The target is a cystatin domain-containing protein with the sequence: MSGMPGGTSNARDADAETQSILDQVKSQAEEKAGKSFSQFVAKQVATQVVAGTNFFVKADIGNGEQVHVRIFRSLPPAQALSVHSIQTGKTASDPLVHF

The starting binder is a nanobody (VHH) with the sequence: QVQLVESGGGLVQAGGSLRLSCTASGYTSDIALLAWYRQAPGKERELVAAIANNGYIHYADSVKGRFTISRDNTKNTVSLQMDSLKPEDTAVYYCNAQTQRRGSISSKYFWGQGTQVTVSS

Predicted starting complex, target first:
Amino acid sequence: MSGMPGGTSNARDADAETQSILDQVKSQAEEKAGKSFSQFVAKQVATQVVAGTNFFVKADIGNGEQVHVRIFRSLPPAQALSVHSIQTGKTASDPLVHF
Amino acid sequence: QVQLVESGGGLVQAGGSLRLSCTASGYTSDIALLAWYRQAPGKERELVAAIANNGYIHYADSVKGRFTISRDNTKNTVSLQMDSLKPEDTAVYYCNAQTQRRGSISSKYFWGQGTQVTVSS
């Protein structure tokens, strides 16, 4: 997979830290998606460092559906996580791209 | 490990200018962002300006148009040009580095010891 624009890292397999980030923002993601998720399992992640960090995460929400979530982590001291936007109706074959 | 050393602080009259400098040493290749923070007496530390290695720049609203952040990657130096200084700019200014290793989403943050800026009326 080629690199994403704007100094965004290449997408890679998600890890436990990515899953921890998703777990912390699940309610925000469900609110923006307009539905509850039966699961919320991180599959891939890319990052972009700005004044804070953007995380672009491909996540499995069950029943063959994936979402792509953009999450922002603010700079110290707050380091607060917030969901910027979410793309629904995705499948595993949809590539993670900058949005 | 990244070490940060600030310089350029001092006493200046309102309307004057100062230029702060911060030099990074150690494992500097992982630095993704350099920033200036400040902390006035009795206040929380706040972001002033940041510059990412991809060229993204951010300023706090209170300093836009008066302060300019810049980076010299050949010297691992970040500078803050502070013009039109006001008494409310009086604070200890801290240099900060955010590192992110290739292949990781984790970040680490390193701080300088700070440099005092005092703006008299």

The site centers on strands carrying target residues V45, T47, V49, T53, F55 and R73. A helix contributes E17, T18 and I21, while loops supply G6, G7, R12, D15, V50, A51, L75, P76 and Q79. Numbering runs sequentially along each chain rather than by an antibody scheme. Every swap is in the binder, and the residues it is said to touch are the target's. All structures and effects on binding here are a prediction model's judgments, not measurements.

The first mutant changes L to M at position 33 in CDR1 and Q to H at position 100 in CDR3. In the parent sequence, meaning the best design so far, L33 rests against V49 and Q100 hydrogen-bonds to T47. Predicted affinity is much lower. M33 still meets V49, but H100 only grazes T47 and V49, and binder Y37 loses its hydrogen bond to the P76 backbone. Either swap could be responsible.

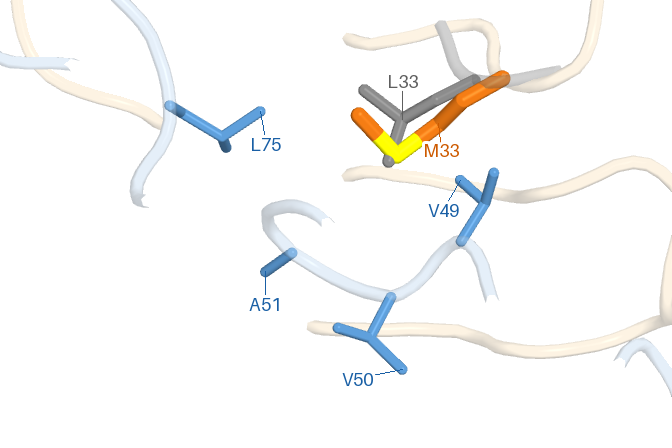
L to M at position 33, with the old side chain gray, the new one orange, and target V49, V50, A51 and L75 blue. In every panel, a dashed line is a polar contact in that particular model; the discussion ignores those that don't recur across predictions.

Next comes Y to F at position 109, where the CDR3 tyrosine lies against P76. The prediction is essentially unchanged, and the parent sequence stays. F109 keeps the P76 contact, suggesting that the hydroxyl adds little. Elsewhere, binder L33 reaches L75 while binder S107 loses its bond to R73.

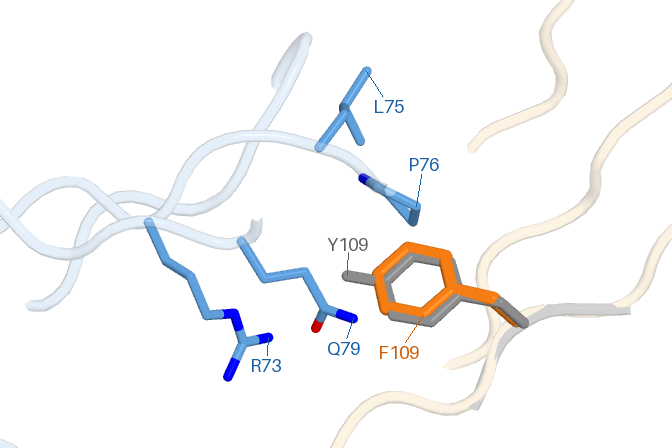
Y to F at position 109, beside target R73, L75, P76 and Q79.

Another mutant combines G to N at position 103, S to G at position 104 and Y to E at position 109. G103 brushes R12, S104 makes a backbone hydrogen bond with it, and Y109 contacts P76. This set comes out far behind in the prediction. N103 bonds to D15, but the bond to R12 disappears, as do those from binder Q98 to T53 and binder Q100 to T47. Moving a glycine within CDR3 may unsettle the loop, though the new charge could also matter.

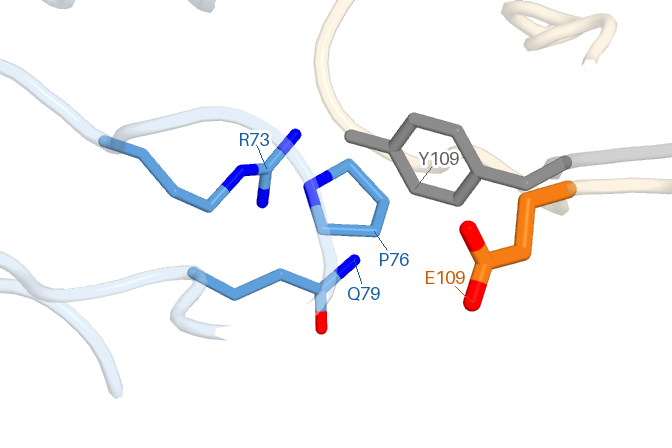
Y to E at position 109, with target R73, P76 and Q79.

Also in CDR3, Q to M at position 100 is tried with I to V at position 105 and S to T at position 107. Q100 bonds to T47, S107 bonds to R73, and I105 nestles among E17, T18, V45, T47 and F55. The mutant is level by the score and is not kept. M100 leans on T47, V105 retains E17, V45 and F55, and T107 still bonds to R73, so each plausibly fills much the same role as before.

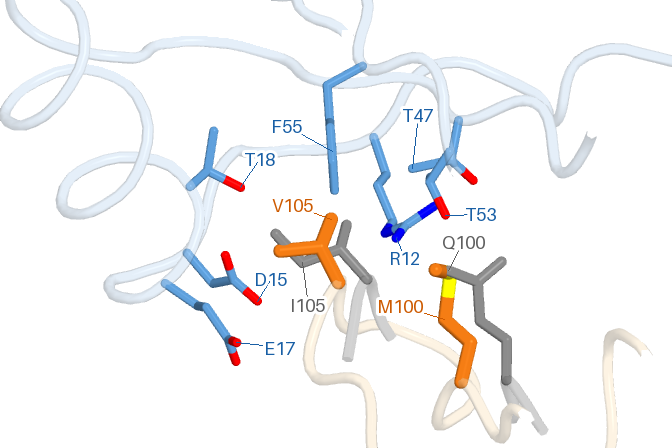
I to V at position 105 and Q to M at position 100, near target E17, T47 and F55.

The next swaps are L to D at position 33, I to R at position 105 and Y to V at position 109, replacing side chains that meet V49, the patch around F55, and P76, respectively. They are computed to be highly unfavorable. The model cannot place the binder reliably, so no new contacts can be read. Putting charges against nonpolar surfaces is a likely cost.

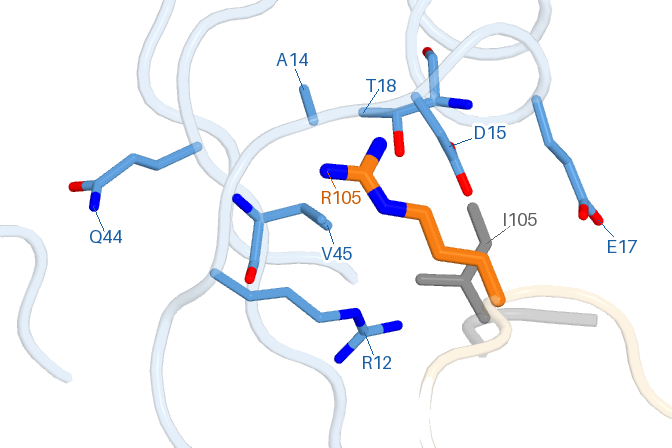
I to R at position 105, laid onto the parent's pose near target E17, T18 and V45.

A single swap, L to V at position 33, shortens the side chain resting on V49. This mutant is expected to be a far weaker binder, again with no dependable pose. Valine is also hydrophobic, so the position appears to need leucine's reach or shape as well as its nonpolar character.

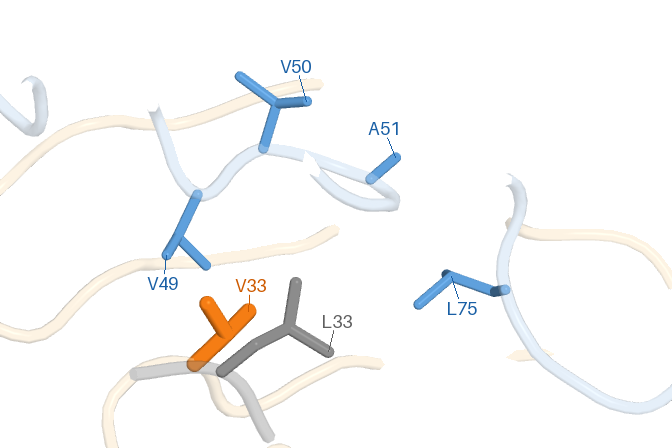
L to V at position 33, with target V49, V50, A51 and L75.

N to Y at position 54 in CDR2 is combined with Q to M at position 100 and S to E at position 107. The old residues hydrogen-bond to the V49 backbone, T47 and R73, respectively. Predicted affinity is higher, and this mutant becomes the parent sequence. Y54 preserves the backbone bond and lies over G6 and G7, whose lack of side chains lets a ring approach closely. M100 contacts T47 and V49, while E107 forms a salt bridge with R73 and a hydrogen bond to T53. Added packing and charge pairing may both help, but their shares are not separated.

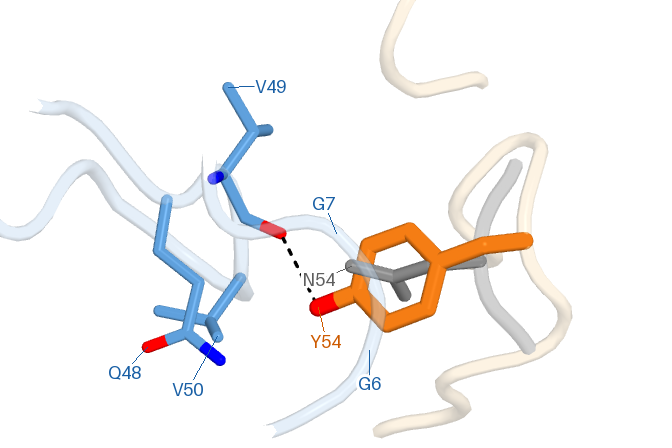
N to Y at position 54, beside target G6, G7, Q48, V49 and V50.

On this background, L to H at position 33 puts a polar ring where leucine meets V49. The mutant is inferior by the score. H33 still touches V49, but binder Y56 loses A51. Histidine probably suits this nonpolar surface less well despite maintaining contact.

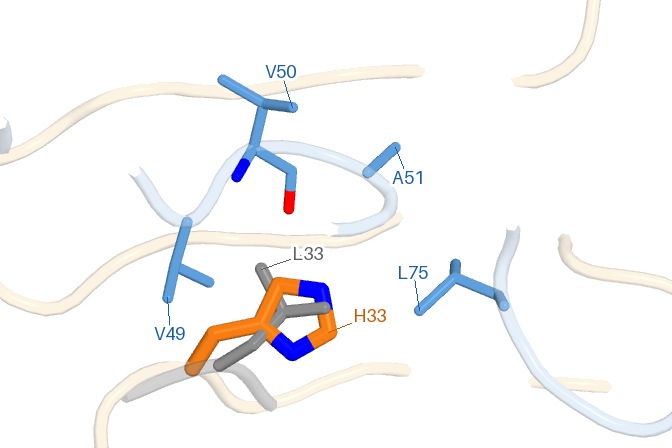
L to H at position 33, near target V49, V50, A51 and L75.

E to L at position 107 replaces the carboxylate that links T53 and R73. Predicted affinity falls sharply. L107 scarcely reaches either partner, and binder Q98 also loses its bond to T53. Leucine can neither accept a side-chain hydrogen bond nor pair with arginine's charge, which likely explains the drop.

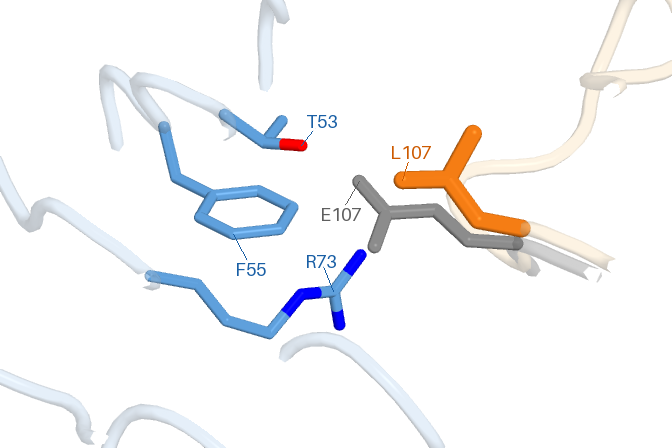
E to L at position 107, with target T53, F55 and R73.

In CDR1, A to G at position 32 removes a methyl group that touches V49. The swap is computed to be favorable and joins the parent sequence. G32 hardly meets V49, binder Y109 gains L75, and binder Q98 loses its T53 bond. These contacts do not clearly explain the gain; extra room or backbone freedom is one possibility.

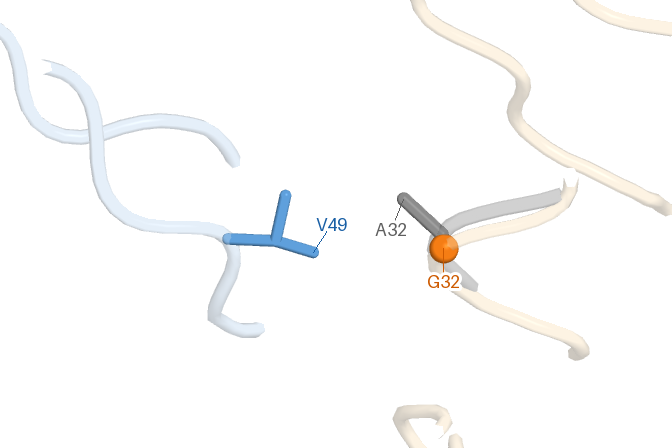
A to G at position 32, beside target V49.

G to Q at position 32 is then paired with Y to R at position 54. G32 only skims V49, whereas Y54 covers G6 and G7 and bonds to the V49 backbone. The pair finishes far behind in the prediction. Q32 presses on V49, and R54 retains only G7. Loss of the tyrosine's contacts, crowding at position 32, or both could account for this.

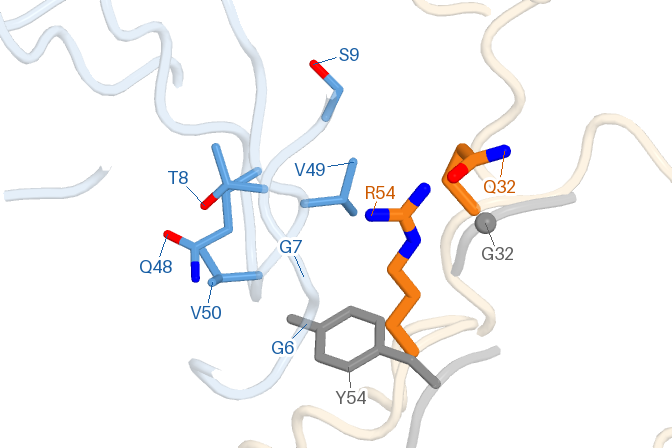
Y to R at position 54 and G to Q at position 32, near target G6, G7 and V49.

Y to F at position 109 returns, with the tyrosine now touching both L75 and P76. Predicted affinity holds about steady, so the parent sequence keeps tyrosine. F109 preserves both contacts, again suggesting that the ring does the work.

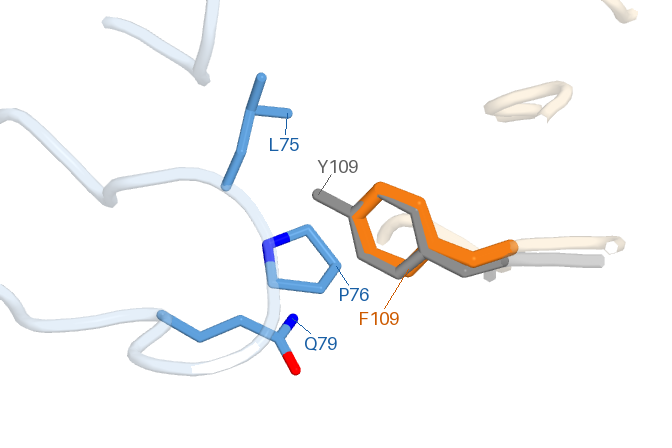
Y to F at position 109, with target L75, P76 and Q79.

The following mutant carries Q to M at position 98 and I to V at position 105. Q98 sits loosely near V49, G52, T53 and L75, while I105 occupies the patch between helix and strands, with backbone bonds to E17 and R73. The mutant is superior by the score, and both swaps are carried forward. M98 settles against V49. V105 contacts E17, I21, V45 and F55 and keeps the R73 bond. Replacing an underused polar group with a nonpolar one may help, although neither swap is tested alone.

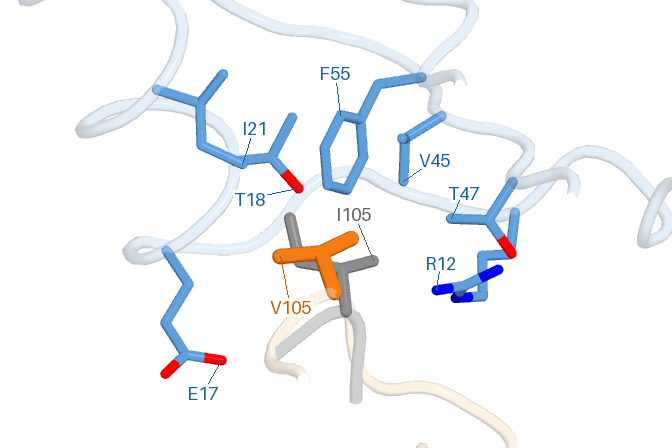
I to V at position 105, among target E17, I21, V45 and F55.

M to S at position 100 trims the side chain lying on T47. A weaker binder is expected. S100 makes no lasting contact, and binder Y109 loses L75 and Q79. Serine is probably too short to span a gap that methionine and glutamine both cross.

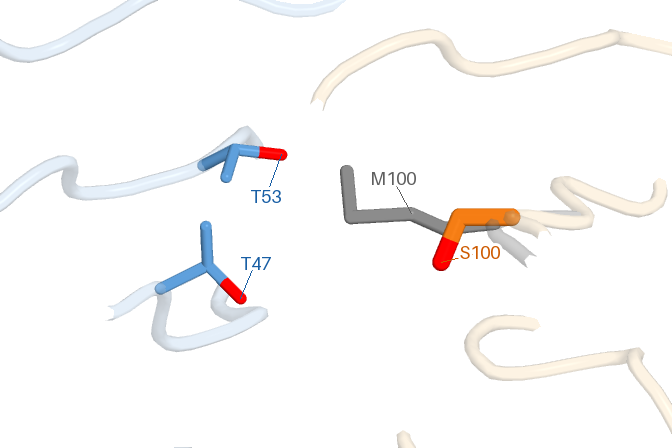
M to S at position 100, near target T47 and T53.

Y to E at position 56, G to S at position 103 and E to D at position 107 arrive together. Y56 covers V50 and A51, G103 has a backbone bond to R12, and E107 engages T53 and R73. The combination is computed to be unfavorable. E56 loses A51, S103 loses the R12 bond, and D107 keeps the salt bridge without the T53 bond. Aspartate may be too short to serve both partners, though any of these losses could contribute.

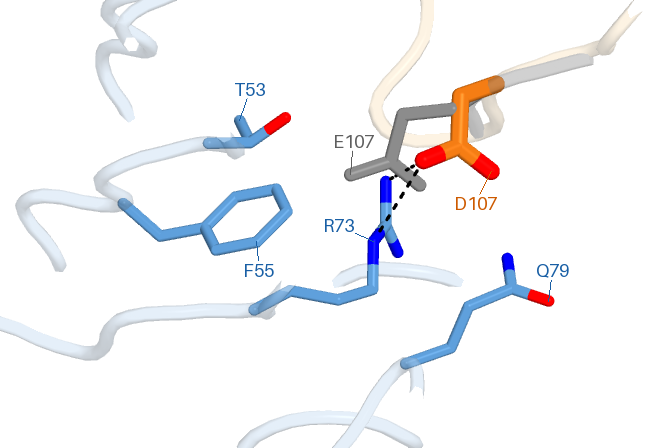
E to D at position 107, with target T53, F55, R73 and Q79.

Another set is G to N at position 32, Y to N at position 56 and V to Y at position 105. G32 lies just by V49, Y56 meets V50 and A51, and V105 sits among E17, I21, V45 and F55. Predicted affinity is far lower. N32 contacts V49, N56 loses A51, and Y105 trades E17, I21 and F55 for R12, D15 and T47. Binder S106 also loses its bond to E17. Tyrosine may be too bulky for the valine's niche, but the other swaps cloud that reading.

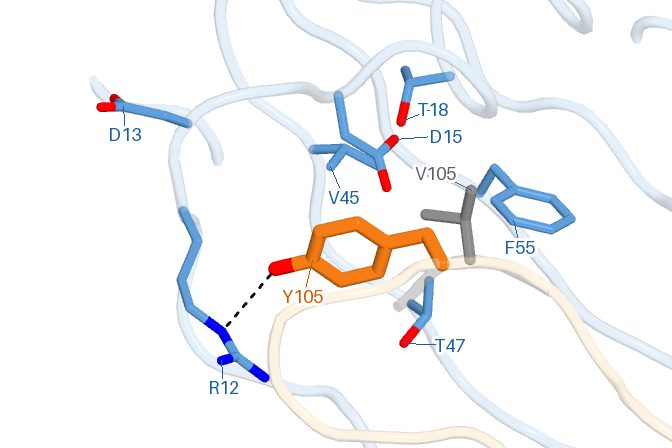
V to Y at position 105, near target R12, D15, V45, T47 and F55.

S to I at position 106 exchanges a hydroxyl bonded to E17 for a branched hydrocarbon. The result is greatly inferior by the score. The binder moves to a different pose, with I106 on V49 and binder R101 pairing with E17, while binder M98, M100 and V105 lose V49, T47 and E17, respectively. The small polar serine seems to help hold CDR3 in register.

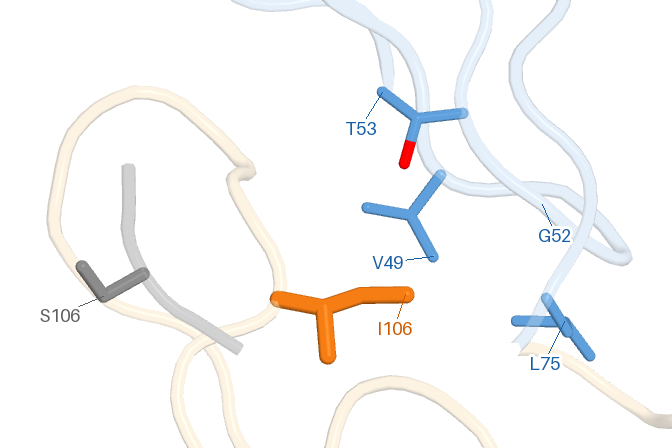
S to I at position 106, with the parent laid onto the mutant's pose near target V49, G52, T53 and L75.

Y to T at position 54 is tested with G to E at position 103 and E to G at position 107. The old residues engage G6, G7 and V49; R12; and T53 and R73, respectively. This mutant is expected to bind much more weakly. T54 loses G6, E103 only brushes R12 and D15, and G107 makes neither the salt bridge nor the T53 bond. The missing carboxylate at position 107 is a likely contributor, given the earlier leucine result.

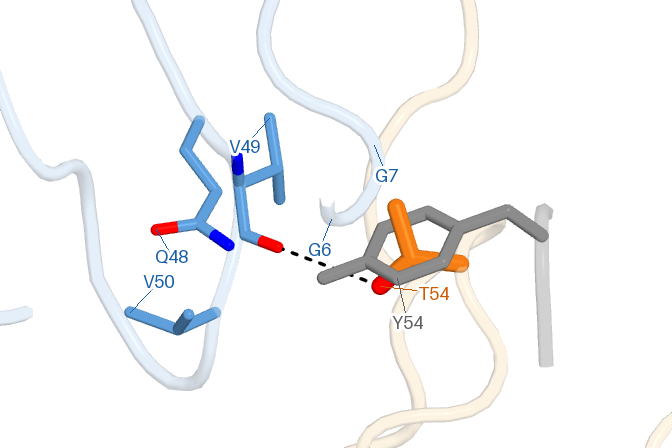
Y to T at position 54, beside target G6, G7, Q48, V49 and V50.

By itself, E to T at position 107 puts a short, neutral side chain in place of the partner of T53 and R73. It comes out behind in the prediction. T107 hydrogen-bonds to R73 but lacks the salt bridge and the T53 bond. That remaining polar link may be why threonine costs less than leucine did.

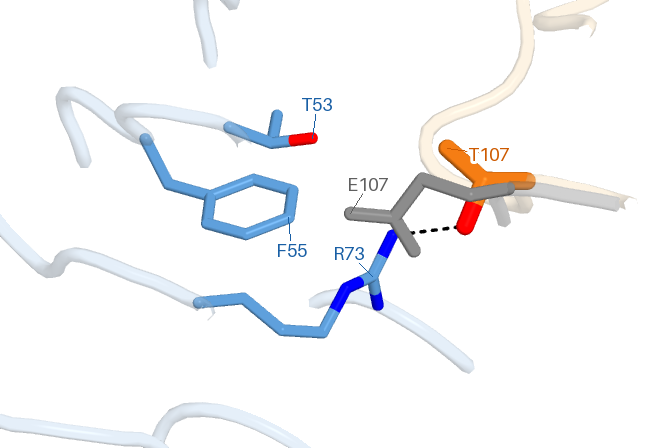
E to T at position 107, with target T53, F55 and R73.

The best design therefore carries A to G at position 32, N to Y at position 54, Q to M at positions 98 and 100, I to V at position 105 and S to E at position 107. Its predicted affinity is far higher than that of the starting binder, and its interface is modelled with confidence.

Its sequence is: QVQLVESGGGLVQAGGSLRLSCTASGYTSDIGLLAWYRQAPGKERELVAAIANYGYIHYADSVKGRFTISRDNTKNTVSLQMDSLKPEDTAVYYCNAMTMRRGSVSEKYFWGQGTQVTVSS

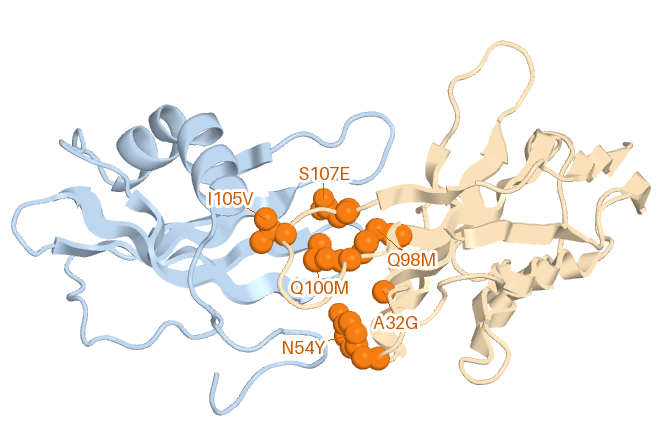
The whole final complex, with the target pale blue, the binder pale orange and side chains that differ from the start as orange spheres.

Against this target, the predictions favor fitted nonpolar contacts alongside specific polar ones. Single swaps give the clearest evidence: binder position 107 prefers glutamate, which reaches both T53 and R73; position 106 prefers serine, bonded to E17; position 33 prefers leucine, against V49 and L75; and position 100 prefers a side chain long enough to meet T47, such as methionine. Glycine is favored at position 32, and either tyrosine or phenylalanine serves at position 109 against L75 and P76.

Combined swaps support, less directly, tyrosine at binder position 54 over G6 and G7, tyrosine at 56 over V50 and A51, methionine at 98 on V49, glycine at 103 beside R12, and a compact branched hydrophobe at 105 near V45 and F55. The predictions argue against shortening position 33 or making it polar, trimming position 100, placing a bulky hydrophobe at 106, removing the charge at 107 and, more tentatively, putting a large or charged side chain at 105.